# Mutating a minibinder against an ABM domain-containing protein from Rhodospirillales

The surface that the binder covered on this ABM domain-containing protein ran from a short helix, along an extended stretch of chain, to a neighbouring strand, loop and helix. Much of it was hydrophobic, with basic side chains at the margins. All structures and binding outcomes here were computed, and no affinity was measured.

Target sequence: MTIGGRLTIAALSLLALGGCTIATPFKGPGFDPKEGVTLEGPDRVVVAITRAVLQGDRSERSDFWTNVWRVEASLEARQGFIGYSLRRELFGAEAWTMTAWIDESSLDAFVSSSVHQTAIEQSLPALGQTGFARFEVERDDIPLSWDRAVEILEEDGRHYD

Starting binder, 63 residues: MEKTYEELMSEVLKYLKEHYGFSEEALEEVVEQFDEFLGEDATEEERKILVKSFLKKVKKKGQ

Backbone model:
Amino acid sequence: MTIGGRLTIAALSLLALGGCTIATPFKGPGFDPKEGVTLEGPDRVVVAITRAVLQGDRSERSDFWTNVWRVEASLEARQGFIGYSLRRELFGAEAWTMTAWIDESSLDAFVSSSVHQTAIEQSLPALGQTGFARFEVERDDIPLSWDRAVEILEEDGRHYD
Amino acid sequence: MEKTYEELMSEVLKYLKEHYGFSEEALEEVVEQFDEFLGEDATEEERKILVKSFLKKVKKKGQ
Repeated sequence: MTIGGRLTIAALSLLALGGCTIATPFKGPGFDPKEGVTLEGPDRVVVAITRAVLQGDRSERSDFWTNVWRVEASLEARQGFIGYSLRRELFGAEAWTMTAWIDESSLDAFVSSSVHQTAIEQSLPALGQTGFARFEVERDDIPLSWDRAVEILEEDGRHYD
Repeated sequence: MEKTYEELMSEVLKYLKEHYGFSEEALEEVVEQFDEFLGEDATEEERKILVKSFLKKVKKKGQ
């Protein structure tokens, strides 16, 4: 059990820090920071964005992140995987993932995979509203900024209660 | 000399305490949320990038 008053203090402090997010740098086996997308393939690549509004207790929300990392570990060997970035609110409930793929069939294979399905099932207690989008971008636009990704998700994404 | 993740996090925690009045409990929660988010396999450089970005955001919002 973590320290008992911190969520109350964090909630008060969120009035000053509301909407603050952190994001990991984009990385993966198909991406080099200097050269960009390193996989051979088409000029346009596929980006998938997910959003979850987390609920449940601290343990259930922590389990969500554990499941995210289990999925991330599985991506290193996936055909057509370029890279990923994660984003979350601090002292808030919103979480996002971004993955990039050389083509749609590579993304489809991942979405249908047992590791992805298992992670969804194990994360259900922590999931409230969700959203997702997939779309093509020019390979030179990788890594896509989170501001742009969130904009596309809000404009074109599918959202579920 | 380049600062470590721990030194950068200490700067964040000091700033939050001094300028936002975070309790020790809230400061520990910040560290836990970073650890949870970074995972086991994050490199030192990846950790530093995240905390530097957060420090900038916190200082900007505190103006």

The binder's first helix and following loop lay near the target's Leu17. Its second helix faced the target's Trp65, Arg88, Leu90 and Phe91, and its third followed the target from Gly18 to Lys27. Each mutant was built on, and compared with, the best design so far, the baseline.

## 1. E25I and E29Q

In the binder's second helix, Glu25 grazed the target's Arg6 and Glu29 rested against its Phe91. The computed result for the pair was essentially unaltered binding, so the baseline stayed. Ile25 found no lasting partner, while Gln29 still met Phe91, a contact that apparently needed no charge.

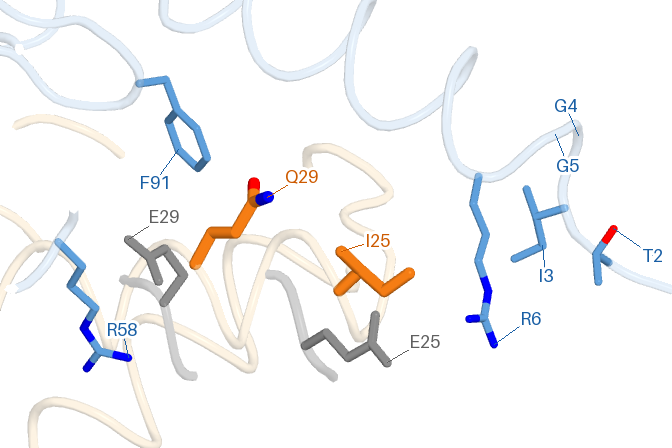
E25I and E29Q near the target's Arg6, Arg58 and Phe91, with old side chains gray, new ones orange and target residues blue. These views use one predicted model apiece and draw its polar contacts as dashes; a bond that most other predictions lack is treated as absent in the text.

## 2. L50E

Leu50, in the binder's third helix, lay against the target's Ile22 and Ala23. Introducing L50E brought a decline in predicted binding, and it was dropped. The mutant could not be placed reliably; a carboxylate would probably shed water at this nonpolar patch with nothing to compensate.

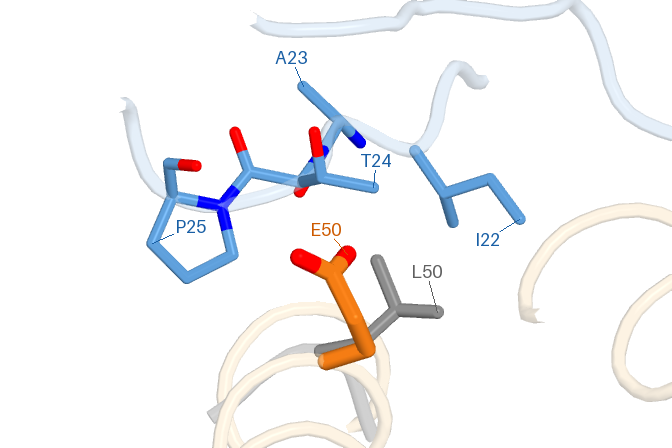
L50E beside the target's Ile22, Ala23, Thr24 and Pro25.

## 3. F22E

Here the mutation was F22E, in a binder loop where phenylalanine touched the target's Ser13, Leu17 and Phe91. Predicted binding was enhanced, and this became the baseline. Glu22 only brushed the target's Ser13 and Leu14, so the contacts did not explain the gain. Perhaps the loop preferred a residue comfortable in water.

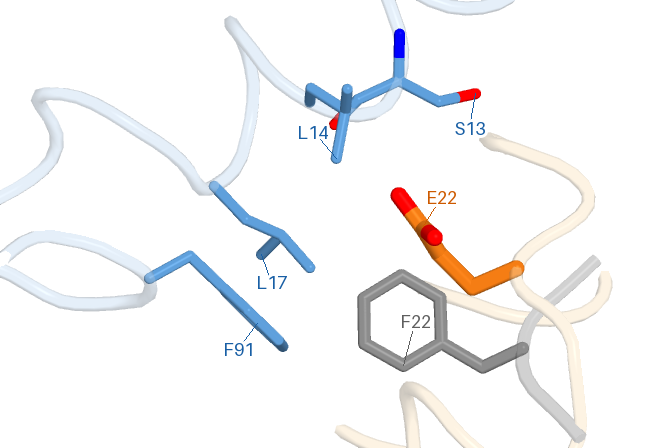
F22E with the target's Ser13, Leu14, Leu17 and Phe91.

## 4. F37Q

The binder's Phe37, in the second helix, nestled among the target's Ile22, Thr24, Trp65, Leu86, Arg87 and Arg88. Put simply, F37Q left the binder predicted to hold about as before, and it was not kept. The binder shifted, with Gln37 still against Trp65 and now hydrogen-bonded to Arg88 and the backbone of the target's Glu89 and Leu90. Polar bonds may have offset the lost aromatic packing.

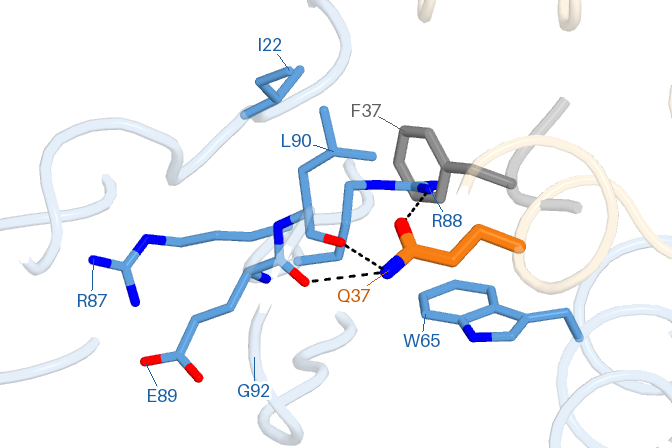
F37Q among the target's Ile22, Trp65, Arg88, Glu89 and Leu90.

## 5. A26L and E36V

Both sites were in the binder's second helix. Ala26 skimmed the target's Phe91, while Glu36 touched its Arg61 and Trp65, hydrogen-bonded to its Ser62 and formed a salt bridge with its Arg88. Computed binding for the pair was far weaker, with no dependable placement. Valine could make neither polar side-chain interaction, a plausible cause, though Leu26 may have contributed.

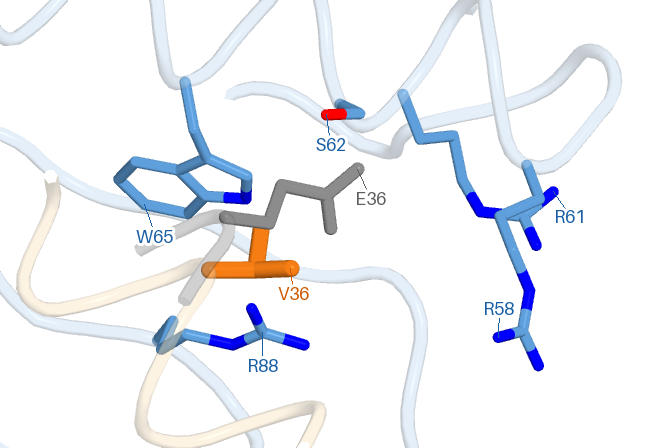
E36V near the target's Arg61, Ser62, Trp65 and Arg88.

## 6. E22H, F37Y and K61R

The binder's Glu22 lightly touched the target's Ser13 and Leu14, Phe37 occupied the pocket by Trp65, and Lys61, in the third helix, brushed the target's Gly18 and Cys20. Introducing all three mutations gave a steep decline in predicted binding. The arrangement of the complex became uncertain. Tyrosine might have crowded the pocket, but its effect was not isolated.

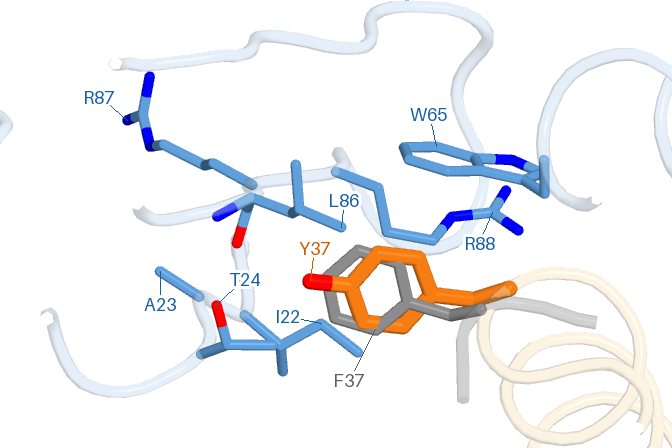
F37Y among the target's Ile22, Thr24, Trp65, Leu86 and Arg88.

## 7. F34Y

Next came F34Y, at a ring in the binder's second helix that contacted the target's Ile22 and Leu90. Predicted binding was greatly diminished, and the baseline stood. Tyr34 kept both partners, so lost contacts were not the explanation. More likely, the added hydroxyl was costly to bury between aliphatic side chains.

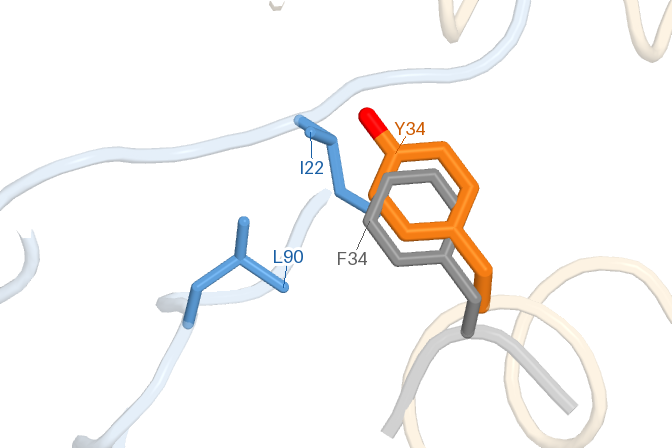
F34Y beside the target's Ile22 and Leu90.

## 8. F37H and K57Q

The binder's Phe37 sat in its pocket, and Lys57, in the third helix, hydrogen-bonded to the backbone of the target's Thr21. Together, these mutations were predicted to make the binder hold far more tightly, and both entered the baseline.

His37 retained most of the packing and added hydrogen bonds to the target's Arg88 and Leu86 backbone. Gln57 kept the Thr21 bond and also met the target's Cys20. A small polar ring plausibly suited a pocket with both nonpolar and polar walls, although the credit could not be divided between the mutations.

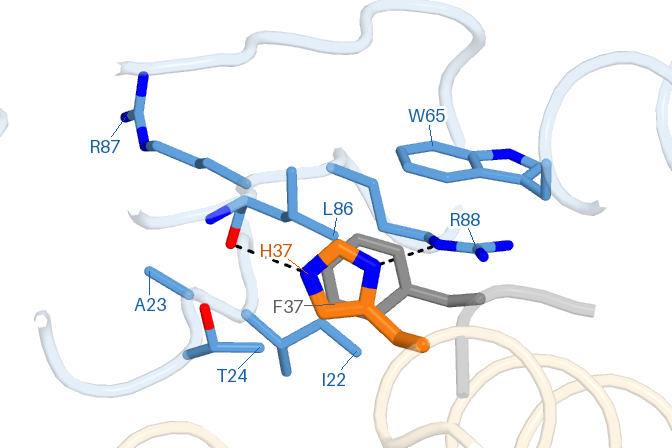
F37H among the target's Ile22, Trp65, Leu86, Arg87 and Arg88.

## 9. K14E

Lys14, in the binder's first helix, had no persistent contact with the target. Computed binding for K14E was about the same, and it was not adopted. Glu14 also stayed clear of the target, presumably why reversing the charge mattered little.

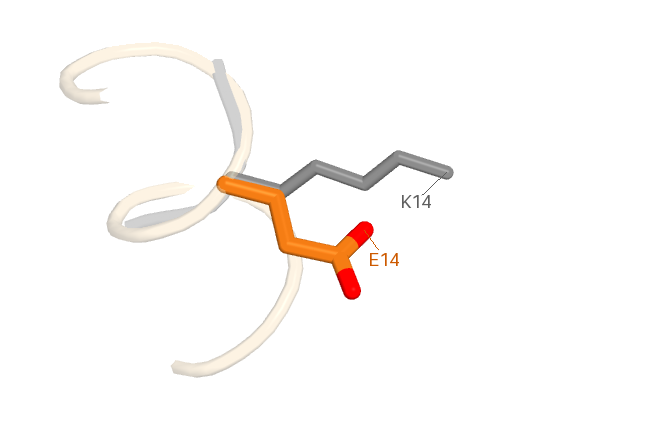
K14E, with no target residue near enough to be drawn.

## 10. H37E and Q57L

The binder's His37 hydrogen-bonded to the target's Leu86 and Arg88, and Gln57 to its Thr21. Introducing H37E with Q57L produced a large decline in predicted binding. No trustworthy complex emerged. Glutamate would put a charge in a partly hydrophobic pocket, and leucine's side chain could not bond to Thr21; either might have been responsible.

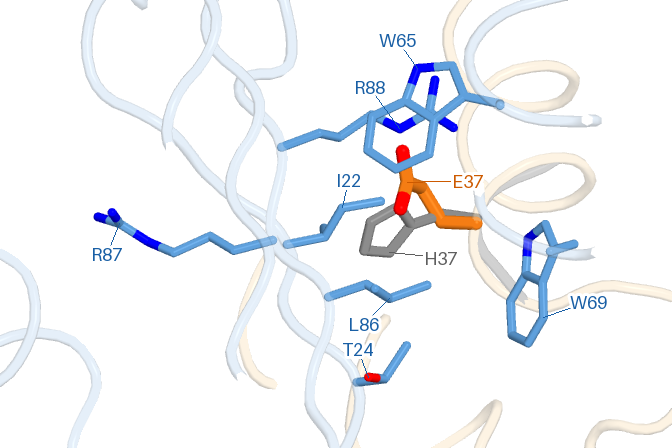
H37E laid onto the earlier design's pose, near the target's Ile22, Trp65, Leu86 and Arg88.

## 11. F34Y and V58I

Here F34Y, at the binder's contact with the target's Ile22 and Leu90, was combined with V58I, where a third-helix valine touched the target's Leu17. Predicted binding was sharply diminished. Both replacements kept their partners, though the binder's Lys61 lost touch with Leu17. Given its earlier showing alone, Tyr34 was the likelier cause.

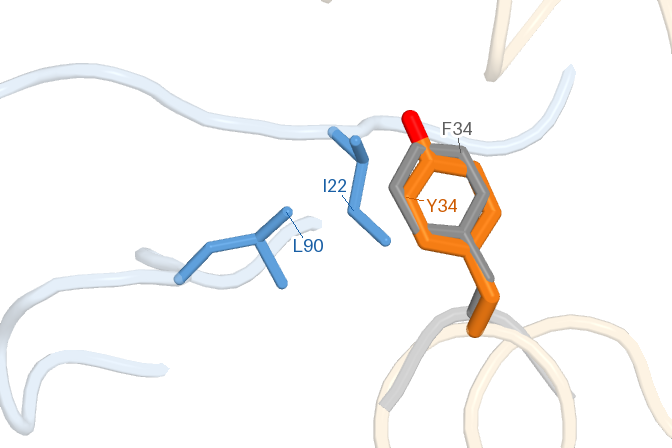
F34Y against the target's Ile22 and Leu90.

## 12. V30F, E32Y and V58W

In the binder's second helix, Val30 grazed the target's Leu90 and Phe91, and Glu32 formed a salt bridge with its Arg58. The binder's Val58 touched the target's Leu17. In short, the three aromatics were predicted to loosen the binder's hold, and they were discarded.

Phe30 met Phe91, Tyr32 lay against Arg58 and hydrogen-bonded to the target's Ser62, and Trp58 reached both Leu17 and the target's Cys20. Yet the binder's Leu16 lost Phe91 and its Gln33 lost Leu90, suggesting that the added bulk disturbed neighbouring packing.

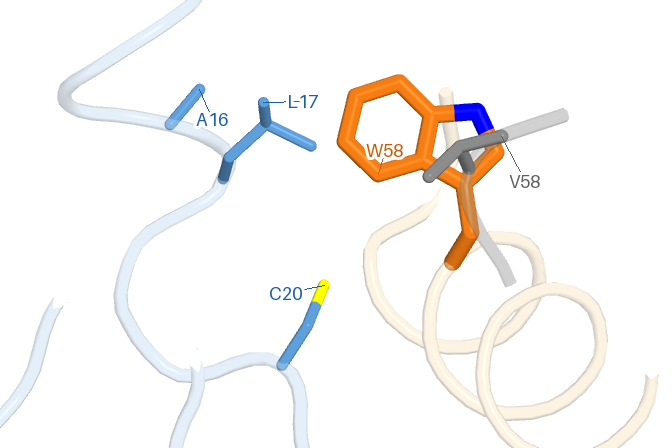
V58W beside the target's Ala16, Leu17 and Cys20.

## 13. Y20T and G39A

Tyr20, in the binder's first helix, covered the target's Ala16 and Leu17, while the loop residue Gly39 just reached the target's Trp69. Computed binding for the pair was much weaker. Thr20 kept only Leu17, and Ala39 settled against Trp69. Losing the ring's coverage may have hurt, as may restricting a flexible glycine.

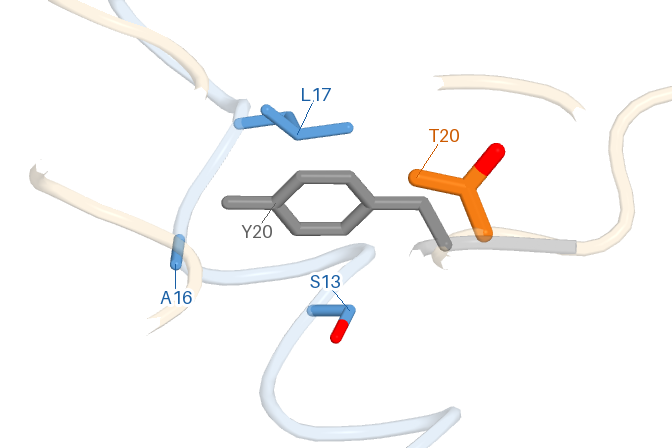
Y20T near the target's Ser13, Ala16 and Leu17.

## 14. Y20E, E36D and F54M

The binder's Tyr20 lay over the target's Ala16 and Leu17, and Glu36 linked its Ser62 and Arg88. Phe54, in the binder's third helix, contacted the target's Cys20, Ile22, Leu90 and Phe91. Introducing these mutations brought a large drop in predicted binding, with no reliable docking geometry. Charge on a hydrophobic patch, a shorter acid and a missing central ring were all plausible causes.

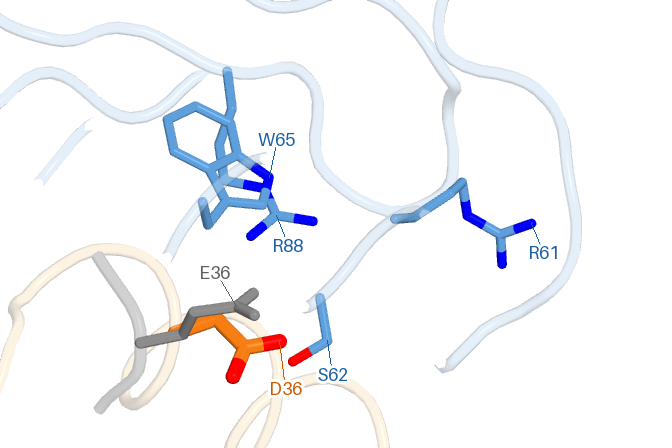
E36D near the target's Arg61, Ser62, Trp65 and Arg88.

## 15. I49D

Here the mutation was I49D, where the binder's third helix leaned on the target's Pro25. Predicted binding was diminished, and the baseline remained. Asp49 made no sustained target contact, probably because a short, charged side chain offered little to proline's nonpolar ring.

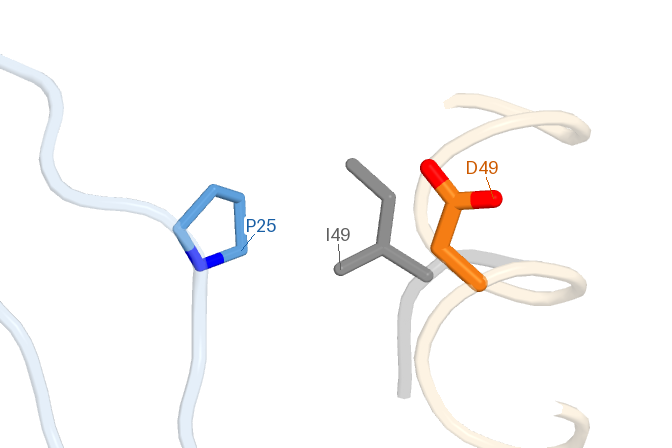
I49D beside the target's Pro25.

## 16. G39M, F54W and K61S

The binder's Gly39 skimmed the target's Trp69, and Phe54 sat among its Cys20, Ile22, Leu90 and Phe91. The binder's Lys61 touched the target's Leu17 and Cys20 and hydrogen-bonded to its Gly18 backbone. Put simply, this mutant was predicted to hold far less tightly. Its placement was uncertain. Tryptophan may have been too large and serine too short, while methionine may have constrained the loop.

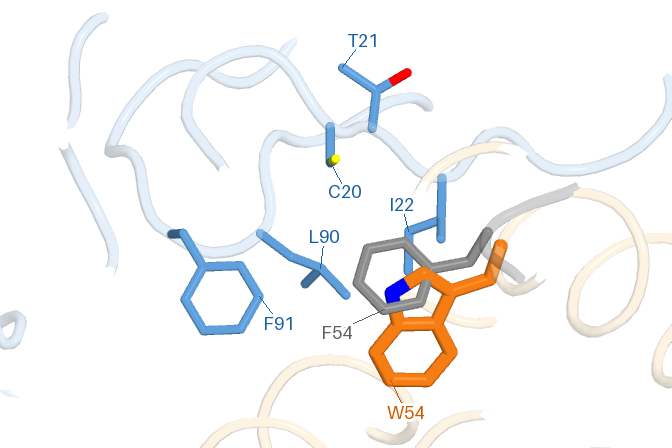
F54W laid onto the earlier design's pose, among the target's Cys20, Ile22, Leu90 and Phe91.

## 17. Y20F, E32Y and L50V

The binder's Tyr20 covered the target's Ala16 and Leu17, Glu32 paired with its Arg58, and Leu50 contacted its Ile22 and Ala23. Computed binding for the triple mutant was tighter, and it became the baseline.

Phe20 kept both partners, Tyr32 exchanged the salt bridge for a hydrogen bond to the target's Ser62, and Val50 retained Ile22. The binder's His37 also gained a bond to the Ile22 backbone. A smaller residue at 50 may have let the surfaces settle together, but no mutation was isolated, and Tyr32 had also appeared in a mutant predicted to bind more weakly.

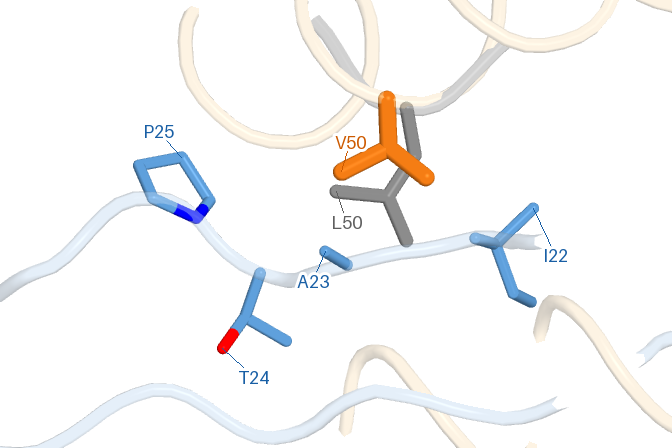
L50V beside the target's Ile22, Ala23, Thr24 and Pro25.

## The final design and what the target favored

This last baseline was the best overall. It carried Y20F, F22E, E32Y, F37H, L50V and K57Q, and was predicted to bind far better than the start, with a confidently modelled interface.

Final binder: MEKTYEELMSEVLKYLKEHFGESEEALEEVVYQFDEHLGEDATEEERKIVVKSFLKQVKKKGQ

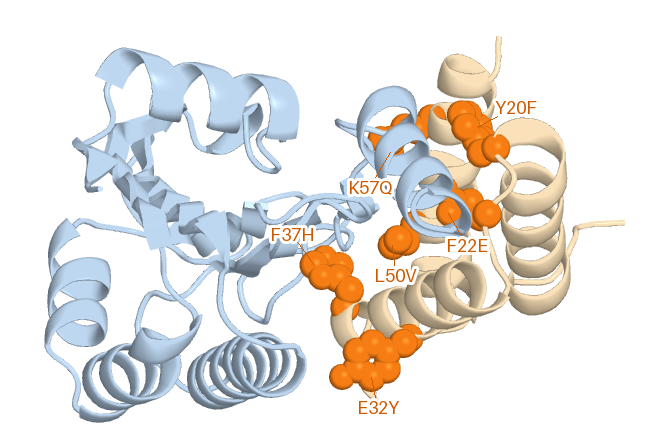
The final complex, with the target pale blue, the binder pale orange and side chains differing from the start as orange spheres.

The predictions favored a nonpolar centre, with binder Phe34 and Phe54 against the target's Ile22 and Leu90. Around it, they favored aliphatic residues at binder positions 49 and 50, facing the target's Pro25 and Ile22, and an aromatic ring at binder position 20, over the target's Ala16 and Leu17.

Polar groups were favored where they had partners: binder His37 in the pocket by the target's Trp65 and Leu86, Glu36 reaching its Ser62 and Arg88, and Gln57 at its Thr21 backbone. Binder position 22 did better with glutamate than phenylalanine, while positions 14, 25 and 29 tolerated the changes tried.

The clearest things to avoid were a hydroxyl on the ring at binder position 34 and acids at 49 or 50. The predictions also disfavored replacing Glu36, Phe54 or Gly39, losing the ring at 20, and adding bulk at 30 and 58, although that evidence came only from combined mutations.